Interviewer: The target is large ribosomal subunit protein bL12 from Deinococcus radiodurans: MAYDKQALIDQLGQLTIMELADLIDGLKETWGVTAAVAVSGGGAGAASPAAEEKTEFDVVLIDAGASKINVIKEIRGITGLGLKEAKDMSEKGGVLKEGVAKDEAEKMKAQLEAAGARVELK

The starting antibody Fv is: VH: QVQLVQSGAEVKKPGASVKVSCKASGYTSTNQARNWVRQAPGQGLEWMGWILAAQRKTDYAQKVQGRVTMTADTSTSTAYMDLRSLRSDDTAVYYCARLTREGSGKFAWVWGQGTTVTVSS VL: DIVMTQTPLSLSVTPGQPASISCKSSQSLEDEDGDNFLYWYLQKPGQPPQLLIYEGSNRASGVPDRFSGSGSGTDFTLKISRVEAEDVGIYYCMQDYDQPYTFGQGTKVEIK

Predicted complex (target, then binder):
């Protein structure tokens, strides 16, 4: 019943990049891991290197939701514009901020979602 | 706190152009709108427009529309205001400003030190 | 455009006495949440405007408590309970409710 590291590495090396990505997602769910862990699994077999992780994101407002007043105030804080400009952006949607570091982008998304918005990081 | 540092004073002749820079201190909050306001000698304050580099958008006050171009360099956290076809009544102190949080979800502008532009023949 | 009208345009005040400056806007500066997008600034000679009051009545950090802002909608007041020599300058109200963002004409405060 000994752990066989090389046999496992060989099995993982038979996976396509898509299959390996799916496995990693499943392991994250199973283990409850929320922290980013850099895995150098690209060399585990013939599979192509894992896709490059994005370091910057655009914060995109999809929908302001039902509680527009709070979303408008968050947009004002993000963009630095006046009240009517922030209101217009809440109604039209679109990019609120470009090229945001991952941690800050996640914070902005969380703040906007707590105010009732739907937000994507692109 | 966020600080805005502007370029130095300029003396120009009528018909020339001037480009004023406004650098934010090295914080990641550089993507907010940068407003420009001017003040002629002995006069009040007049908003000229803003640039929002994050969305590649500008909006200019009607009085300067057609003569002003606002740009930004996000890598250096610097905004620029270029005013063309200068006239003697463009003599003013030019300020940049941006929004900052004042606590409790409320906001106010922080201002640069001002850049004196003198237009004389 | 939202017009900001200040009165008076000039004040000459004995030290230690109160001063009151009115700012009236041509449109309401109050949002649906009851917040007012009105600001008060003091500009001393050769300096940029310095924030006194933000969003209607909130005193900025480091501003003495002798300064207070009040009012809502279209009518706003800045009060100085006891004017001191350091309070000399030009006071402006400003709105960022809707662009163009506009300022009052200014109120010059002097010591008698």
């Amino acid at each position: 019943m000994a752990y066989d590291k090389q046999a496992l590495i060989d099995q993982l090396g038979q996976l396509t990049i898509m299959e390996l990505a799916d496995l990693i997602d499943g392991l994250k769910e199973t283990w409850g891991v929320t922290a980013a862990v850099a895995v150098s699994g690209g060399g585990a077999g013939a599979a192509s290197p894992a896709a490059e992780e994005k370091t910057e994101f655009d914060v995109v407002l999809i929908d302001a939701g039902a509680s527009k007043i709070n979303v408008i105030k968050e947009i004002r804080g993000i963009t630095g514009l006046g009240l009517k400009e922030a209101k217009d952006m809440s109604e039209k949607g679109g990019v609120l901020k470009e090229g945001v570091a991952k941690d800050e982008a996640e914070k902005m998304k969380a703040q906007l979602e707590a105010a009732g918005a739907r937000v994507e990081l692109k | 706190q966020v600080q805005l540092v502007q370029s130095g004073a300029e003396v120009k002749k009528p018909g020339a152009s001037v480009k004023v820079s406004c650098k934010a201190s090295g914080y990641t909050s550089t993507n907010q709108a940068r407003n420009w306001v001017r003040q002629a000698p002995g006069q009040g304050l007049e908003w000229m427009g803003w640039i929002l580099a994050a969305q590649r958008k500008t909006d200019y006050a009607q009085k300067v529309q057609g003569r002003v171009t606002m740009t930004a360099d996000t890598s250096t956290s610097t905004a620029y205001m270029d005013l063309r076809s200068l006239r003697s009544d463009d003599t003013a102190v030019y300020y940049c400003a941006r929004l900052t949080r004042e606590g409790s979800g409320k906001f106010a502008w922080v201002w640069g030190q001002g850049t004196t532009v003198t237009v004389s023949s | 455009d939202i017009v900001m009208t200040q009165t008076p345009l000039s004040l000459s005040v004995t030290p230690g006495q109160p001063a009151s400056i009115s700012c009236k806007s041509s449109q309401s500066l109050e949002d649906e949440d009851g917040d007012n997008f009105l600001y008060w600034y003091l500009q001393k000679p050769g300096q940029p405007p310095q924030l006194l009051i933000y969003e209607g009545s909130n005193r900025a950090s480091g501003v003495p408590d002798r300064f207070s802002g009040s009012g809502s909608g279209t009518d706003f007041t800045l009060k100085i309970s006891r004017v001191e020599a350091e309070d000399v300058g030009i006071y402006y109200c400003m709105q960022d409710y809707d662009q163009p963002y506009t300022f009052g004409q200014g109120t010059k405060v002097e010591i008698k």

Designer: All structures here are computed rather than measured, as is every verdict on whether a mutation strengthens binding, weakens it or leaves it alone.

Interviewer: Numbering each chain sequentially, with H: and L: for the antibody's heavy and light chains and no prefix for the target, what does H:T28Y do?

Designer: It is expected to make no real difference. This CDR-H1 threonine has no lasting contact with the target, and tyrosine only grazes E56 and G99. The starting design stays.

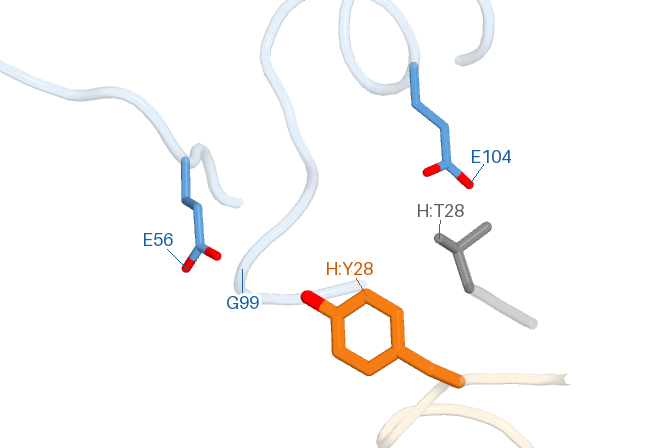
H:T28Y near E56, G99 and E104, with the old side chain gray, the new one orange and target residues blue. Only one of the repeated predictions is pictured each time, with dashes for its possible hydrogen bonds; the description keeps to bonds found in a majority of the models.

Interviewer: And H:Q32L, in the same loop?

Designer: Predicted binding holds level. Leucine still rests against T79 and G80 but cannot make glutamine's hydrogen bond to the G77 backbone, which suggests that bond is dispensable.

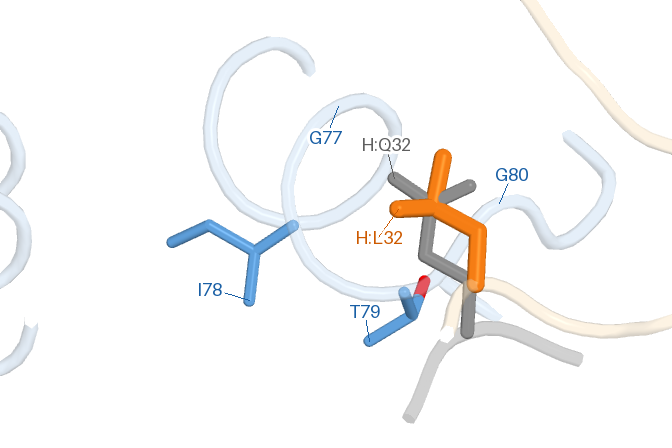
H:Q32L beside G77, I78, T79 and G80.

Interviewer: What about H:Q55Y in CDR-H2?

Designer: That is expected to hurt. Glutamine only skims the target, whereas tyrosine lies against I17, V95 and L96 and hydrogen-bonds to the backbone from V95 to K97. However, H:L52 loses T79 and L:E55 loses R76, so accommodating the ring may disturb the fit elsewhere.

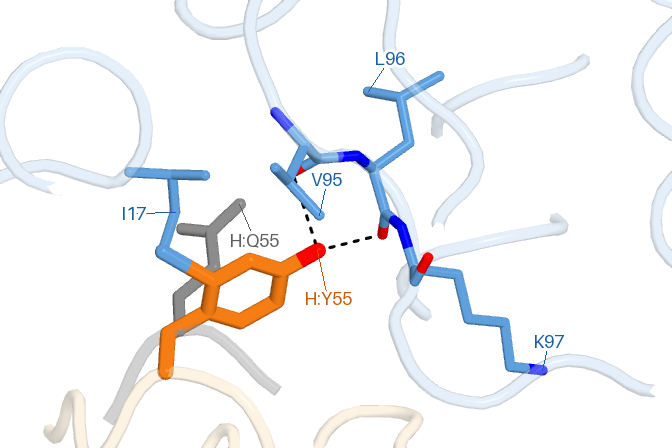
H:Q55Y with I17, V95, L96 and K97.

Interviewer: The next trial combines H:A33L, H:L52H and L:Y97Q.

Designer: Together they are expected to hurt badly. The original residues contact T79, L81 and L83, with backbone hydrogen bonds to T79 and K84. The mutant cannot be placed reliably on the target, and no single mutation can be blamed.

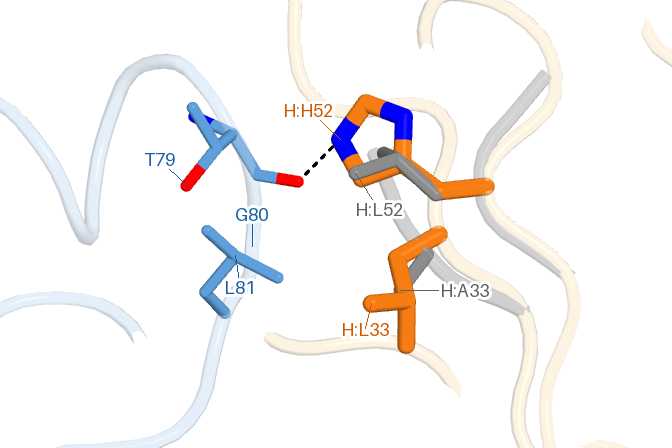
H:A33L and H:L52H near T79, G80 and L81.

Interviewer: How does H:R101N fare in CDR-H3?

Designer: It is predicted to hurt. Arginine forms a salt bridge with E74, while the shorter, neutral asparagine makes no stable contact. Losing the positive charge may be the cost.

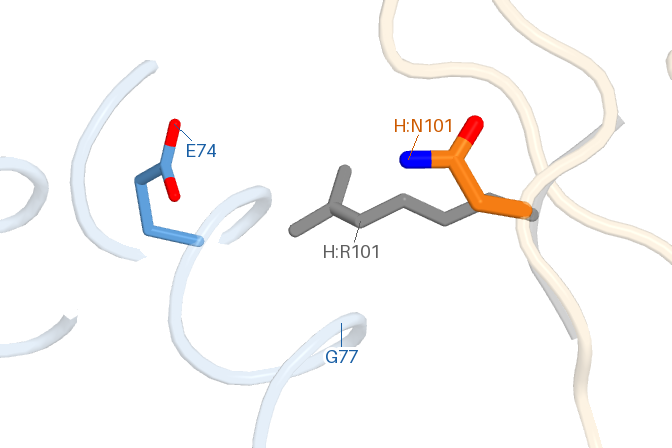
H:R101N with E74 and G77.

Interviewer: Back in CDR-H1, what of H:N31Y?

Designer: Little change is expected. Tyrosine leans on K97 just as asparagine does, so the larger ring seems to add nothing useful.

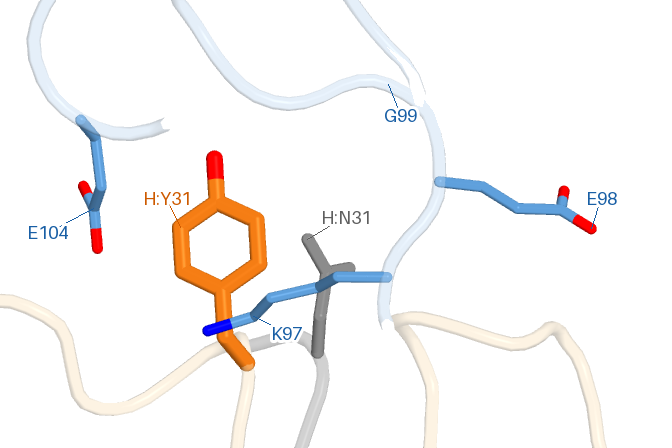
H:N31Y near K97, E98, G99 and E104.

Interviewer: And L:E55Y in CDR-L2?

Designer: This one is expected to hurt. A salt bridge to R76 becomes a hydrogen bond, and L:D35 loses its pairing with K73. The R76 bridge also disappears in harmless trials, so the bulky ring may matter more than that lost bridge.

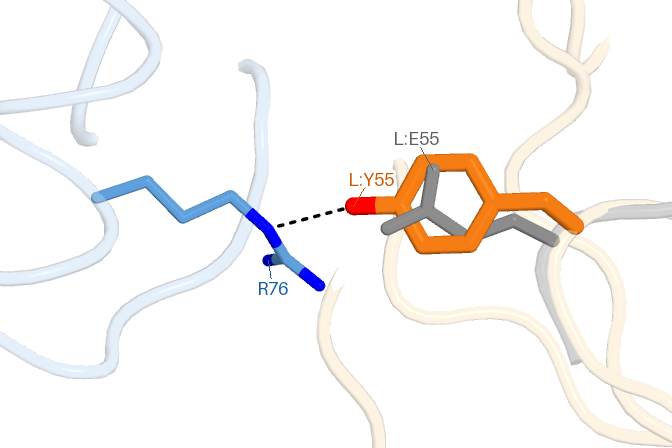
L:E55Y beside R76.

Interviewer: Suppose L:E32W, L:Q99Y and L:Y101R come together.

Designer: They are expected to hurt severely. The old residues touch I69, G82 and E85, and all the replacements are bulky or long. With no trustworthy binding geometry for the mutant, the cause stays unresolved.

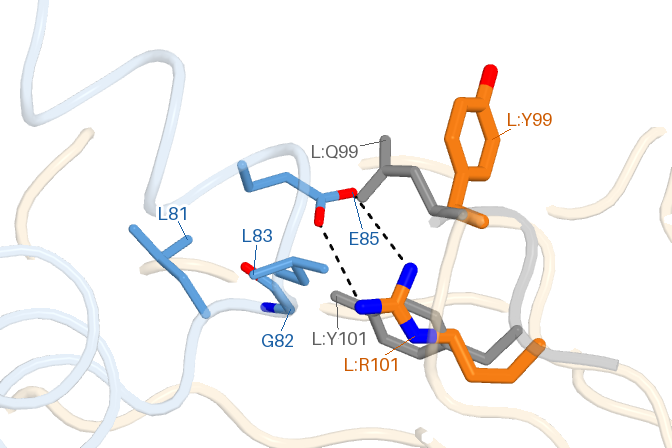
L:Y101R and L:Q99Y near L81, G82, L83 and E85.

Interviewer: What does H:F107S do in CDR-H3?

Designer: It leaves predicted binding about the same. Phenylalanine covers R76 and G77, while serine hardly reaches R76. New CDR-H1 contacts with I78 and K97 may compensate.

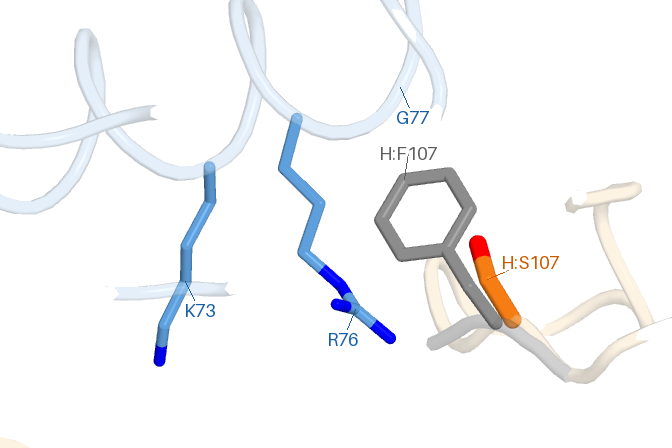
H:F107S with K73, R76 and G77.

Interviewer: And L:Y101F in CDR-L3?

Designer: Removing that hydroxyl is expected to hurt greatly. Tyrosine sits against G82 and E85, hydrogen-bonding to the G82 backbone and to E85. Phenylalanine keeps only the packing against G82, which suggests the hydroxyl anchors this loop.

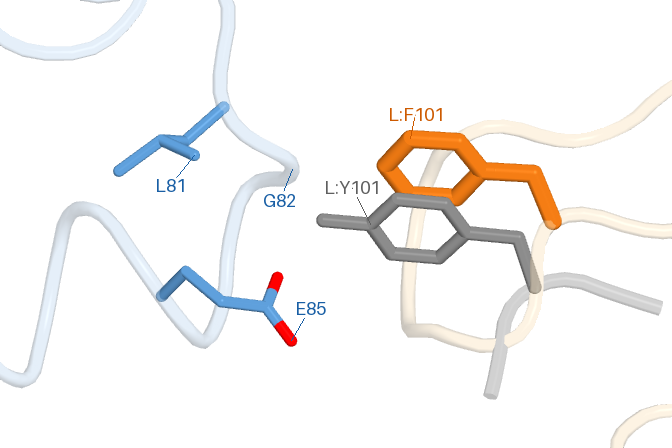
L:Y101F beside L81, G82 and E85.

Interviewer: What about L:Y101H instead?

Designer: It is also expected to hurt, though less. Histidine keeps a hydrogen bond to E85 but loses G82, so a shorter polar ring apparently does only part of tyrosine's job. The start remains the best design so far.

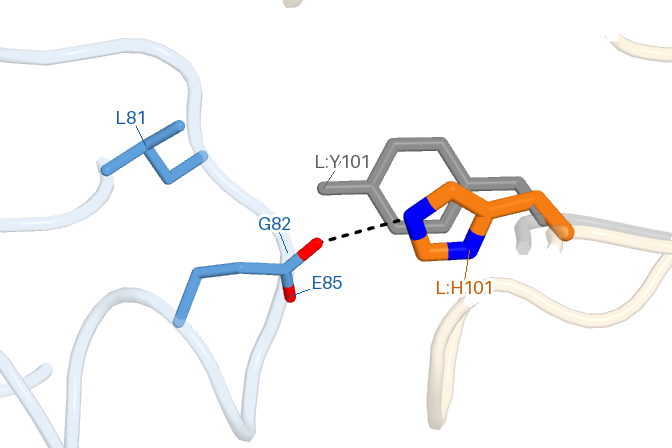
L:Y101H beside L81, G82 and E85.

Interviewer: Next come H:Q32P, H:R101K and L:Q99A.

Designer: This combination is expected to help, and it becomes the best design so far. Proline only brushes I78 through G80, and lysine keeps the charge without the E74 bridge. Alanine trades packing against E85 for a hydrogen bond from its own backbone. Elsewhere, H:S29 bonds to K97, H:A54 to the E98 backbone, and L:D31 pairs with K73. The loops may settle better overall, but no mutation can take individual credit.

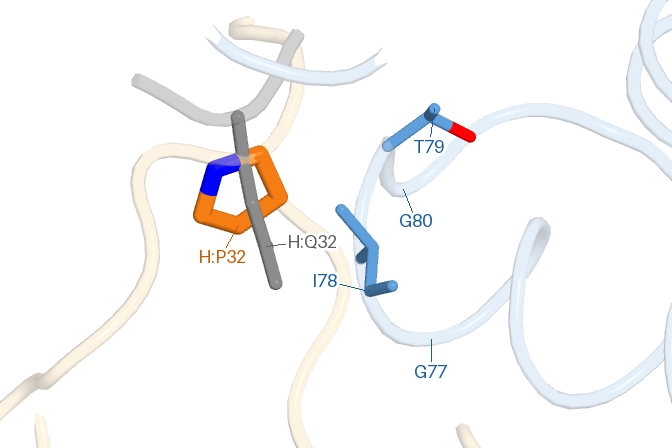
H:Q32P near G77, I78, T79 and G80.

Interviewer: On that background, what do H:T30N, L:F37M and L:A99S do?

Designer: Their expected effect is neutral, so they are not kept. Asparagine turns glancing contacts into hydrogen bonds with K97 and the G77 backbone, serine adds one to E85, and methionine keeps L83 but leaves R76. CDR-H2 loses contacts with L96 and E98, perhaps cancelling the gains.

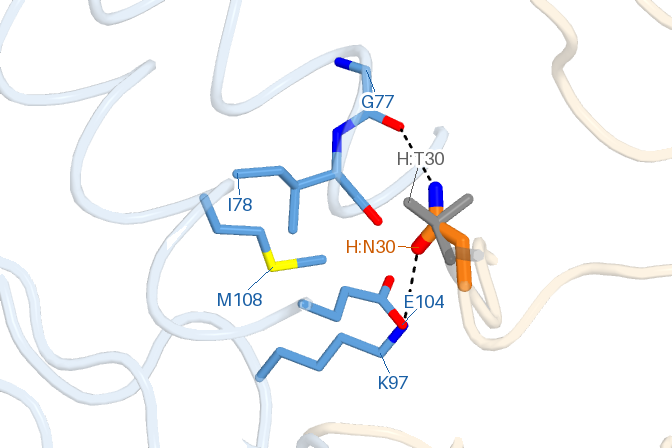
H:T30N among G77, I78, K97, E104 and M108.

Interviewer: How about H:A33W, L:D31F and L:Y101N?

Designer: They are predicted to hurt a great deal. The antibody shifts, with tryptophan meeting T79 and G80 rather than L81. Phenylalanine swaps the K73 salt bridge for packing, and asparagine loses tyrosine's hold on G82 and E85. That fits the earlier L:Y101 results, though the other mutations may contribute.

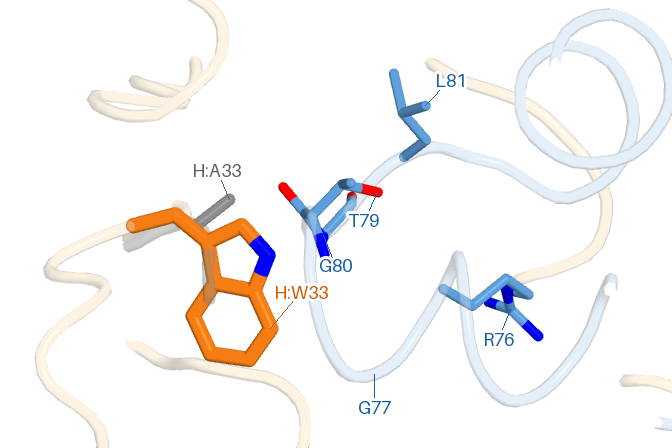
H:A33W with R76, G77, T79, G80 and L81.

Interviewer: And L:D31H alone, in CDR-L1?

Designer: No appreciable change is expected, and aspartate stays. Histidine gives up the K73 salt bridge but nestles among I69, I72, K73 and L83 and bonds to the I69 backbone, plausibly an even trade.

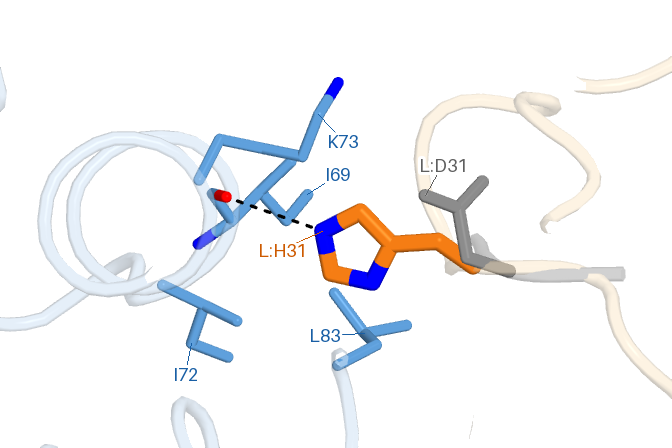
L:D31H among I69, I72, K73 and L83.

Interviewer: What happens with H:A108T, H:W109L and L:A99N?

Designer: The set is expected to hurt substantially. Asparagine loses the backbone bond to E85, the antibody moves, and H:A33 loses its bond to T79. Neither CDR-H3 position steadily touches the target before or after, so any effect from them is probably indirect, through loop shape.

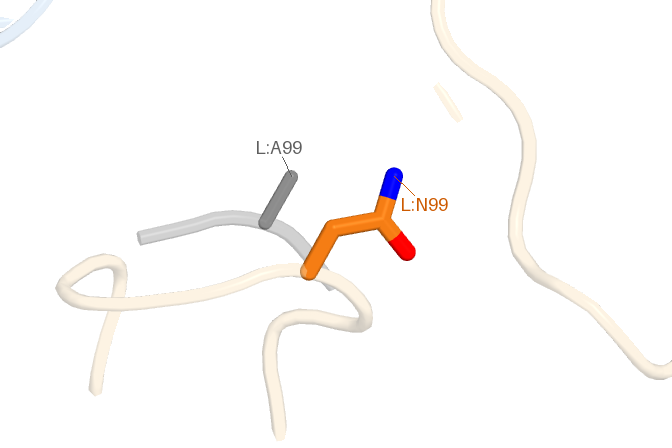
L:A99N, with no target residue close enough to be drawn.

Interviewer: And H:A54Q, H:L99Y and L:E32M?

Designer: These too are expected to hurt badly. Beforehand, H:A54 contacts K97 and the E98 backbone, H:L99 fits against R76 and G80, and L:E32 grazes I69. Larger heavy-chain residues might crowd the site, but the modelled complex is too uncertain to tell.

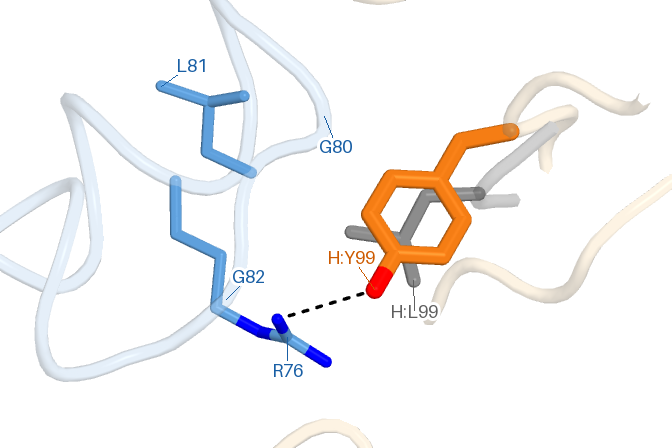
H:L99Y near R76, G80, L81 and G82.

Interviewer: What does L:F37M do by itself?

Designer: It is expected to help slightly and is carried forward. In CDR-L1, phenylalanine touches both R76 and L83, while the flexible methionine touches only L83. L:D31 also loses its K73 bridge, so the contacts do not explain the gain.

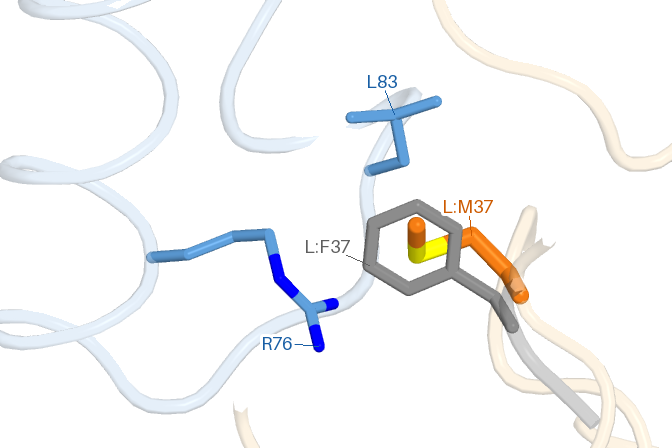
L:F37M beside R76 and L83.

Interviewer: And H:Q55I?

Designer: Isoleucine is expected to help, and it joins the best design so far. Glutamine here contacts M89 and L96 and bonds to the L96 backbone, whereas isoleucine settles against V95 and L96. A compact nonpolar side chain probably suits this hydrophobic patch without the disturbance seen with tyrosine.

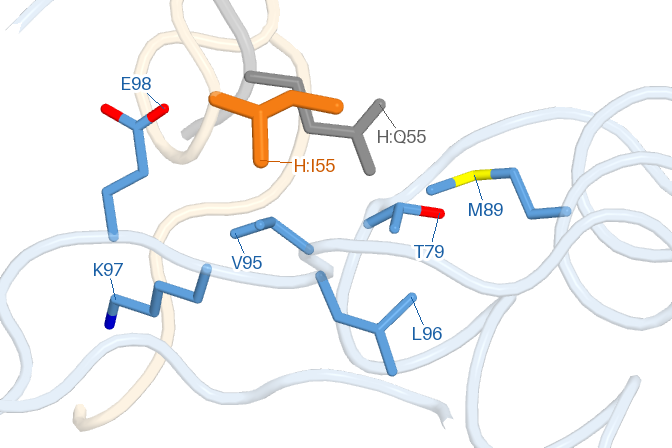
H:Q55I near M89, V95, L96 and K97.

Interviewer: Which design is best overall?

Designer: The one carrying H:Q32P, H:Q55I, H:R101K, L:F37M and L:Q99A. It is predicted to bind far better than the start, with a confidently modelled interface: VH: QVQLVQSGAEVKKPGASVKVSCKASGYTSTNPARNWVRQAPGQGLEWMGWILAAIRKTDYAQKVQGRVTMTADTSTSTAYMDLRSLRSDDTAVYYCARLTKEGSGKFAWVWGQGTTVTVSS VL: DIVMTQTPLSLSVTPGQPASISCKSSQSLEDEDGDNMLYWYLQKPGQPPQLLIYEGSNRASGVPDRFSGSGSGTDFTLKISRVEAEDVGIYYCMQDYDAPYTFGQGTKVEIK

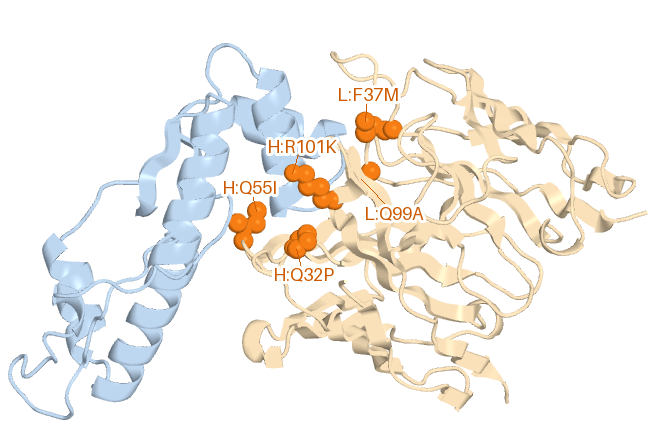
The whole final complex, with the target pale blue, the binder pale orange and side chains that differ from the start as orange spheres.

Interviewer: So what does this target want from a binder?

Designer: The predictions favor tyrosine at L:101 most clearly, with its hydroxyl reaching G82 and E85. They favor acidic partners for the target's basic helix, with L:D33 and L:D35 at K73 and L:D96 at R76, supported by L:Y39. Backbone hydrogen bonds from H:A33, H:A54, L:D96, L:Y97 and L:A99 hold T79, E98 and the stretch from L83 to E85. Medium-sized nonpolar side chains suit H:55, against V95 and L96, and L:37, against L83, while a positive charge seems preferable at H:101.

They argue against replacing L:Y101 or putting tyrosine at H:55 or L:55. Enlarging H:A33, H:A54 or H:L99, or altering H:A108 and H:W109, also looks risky, although that evidence comes only from combined mutations. Extra contacts at one position appear to offer little when they cost others across the interface.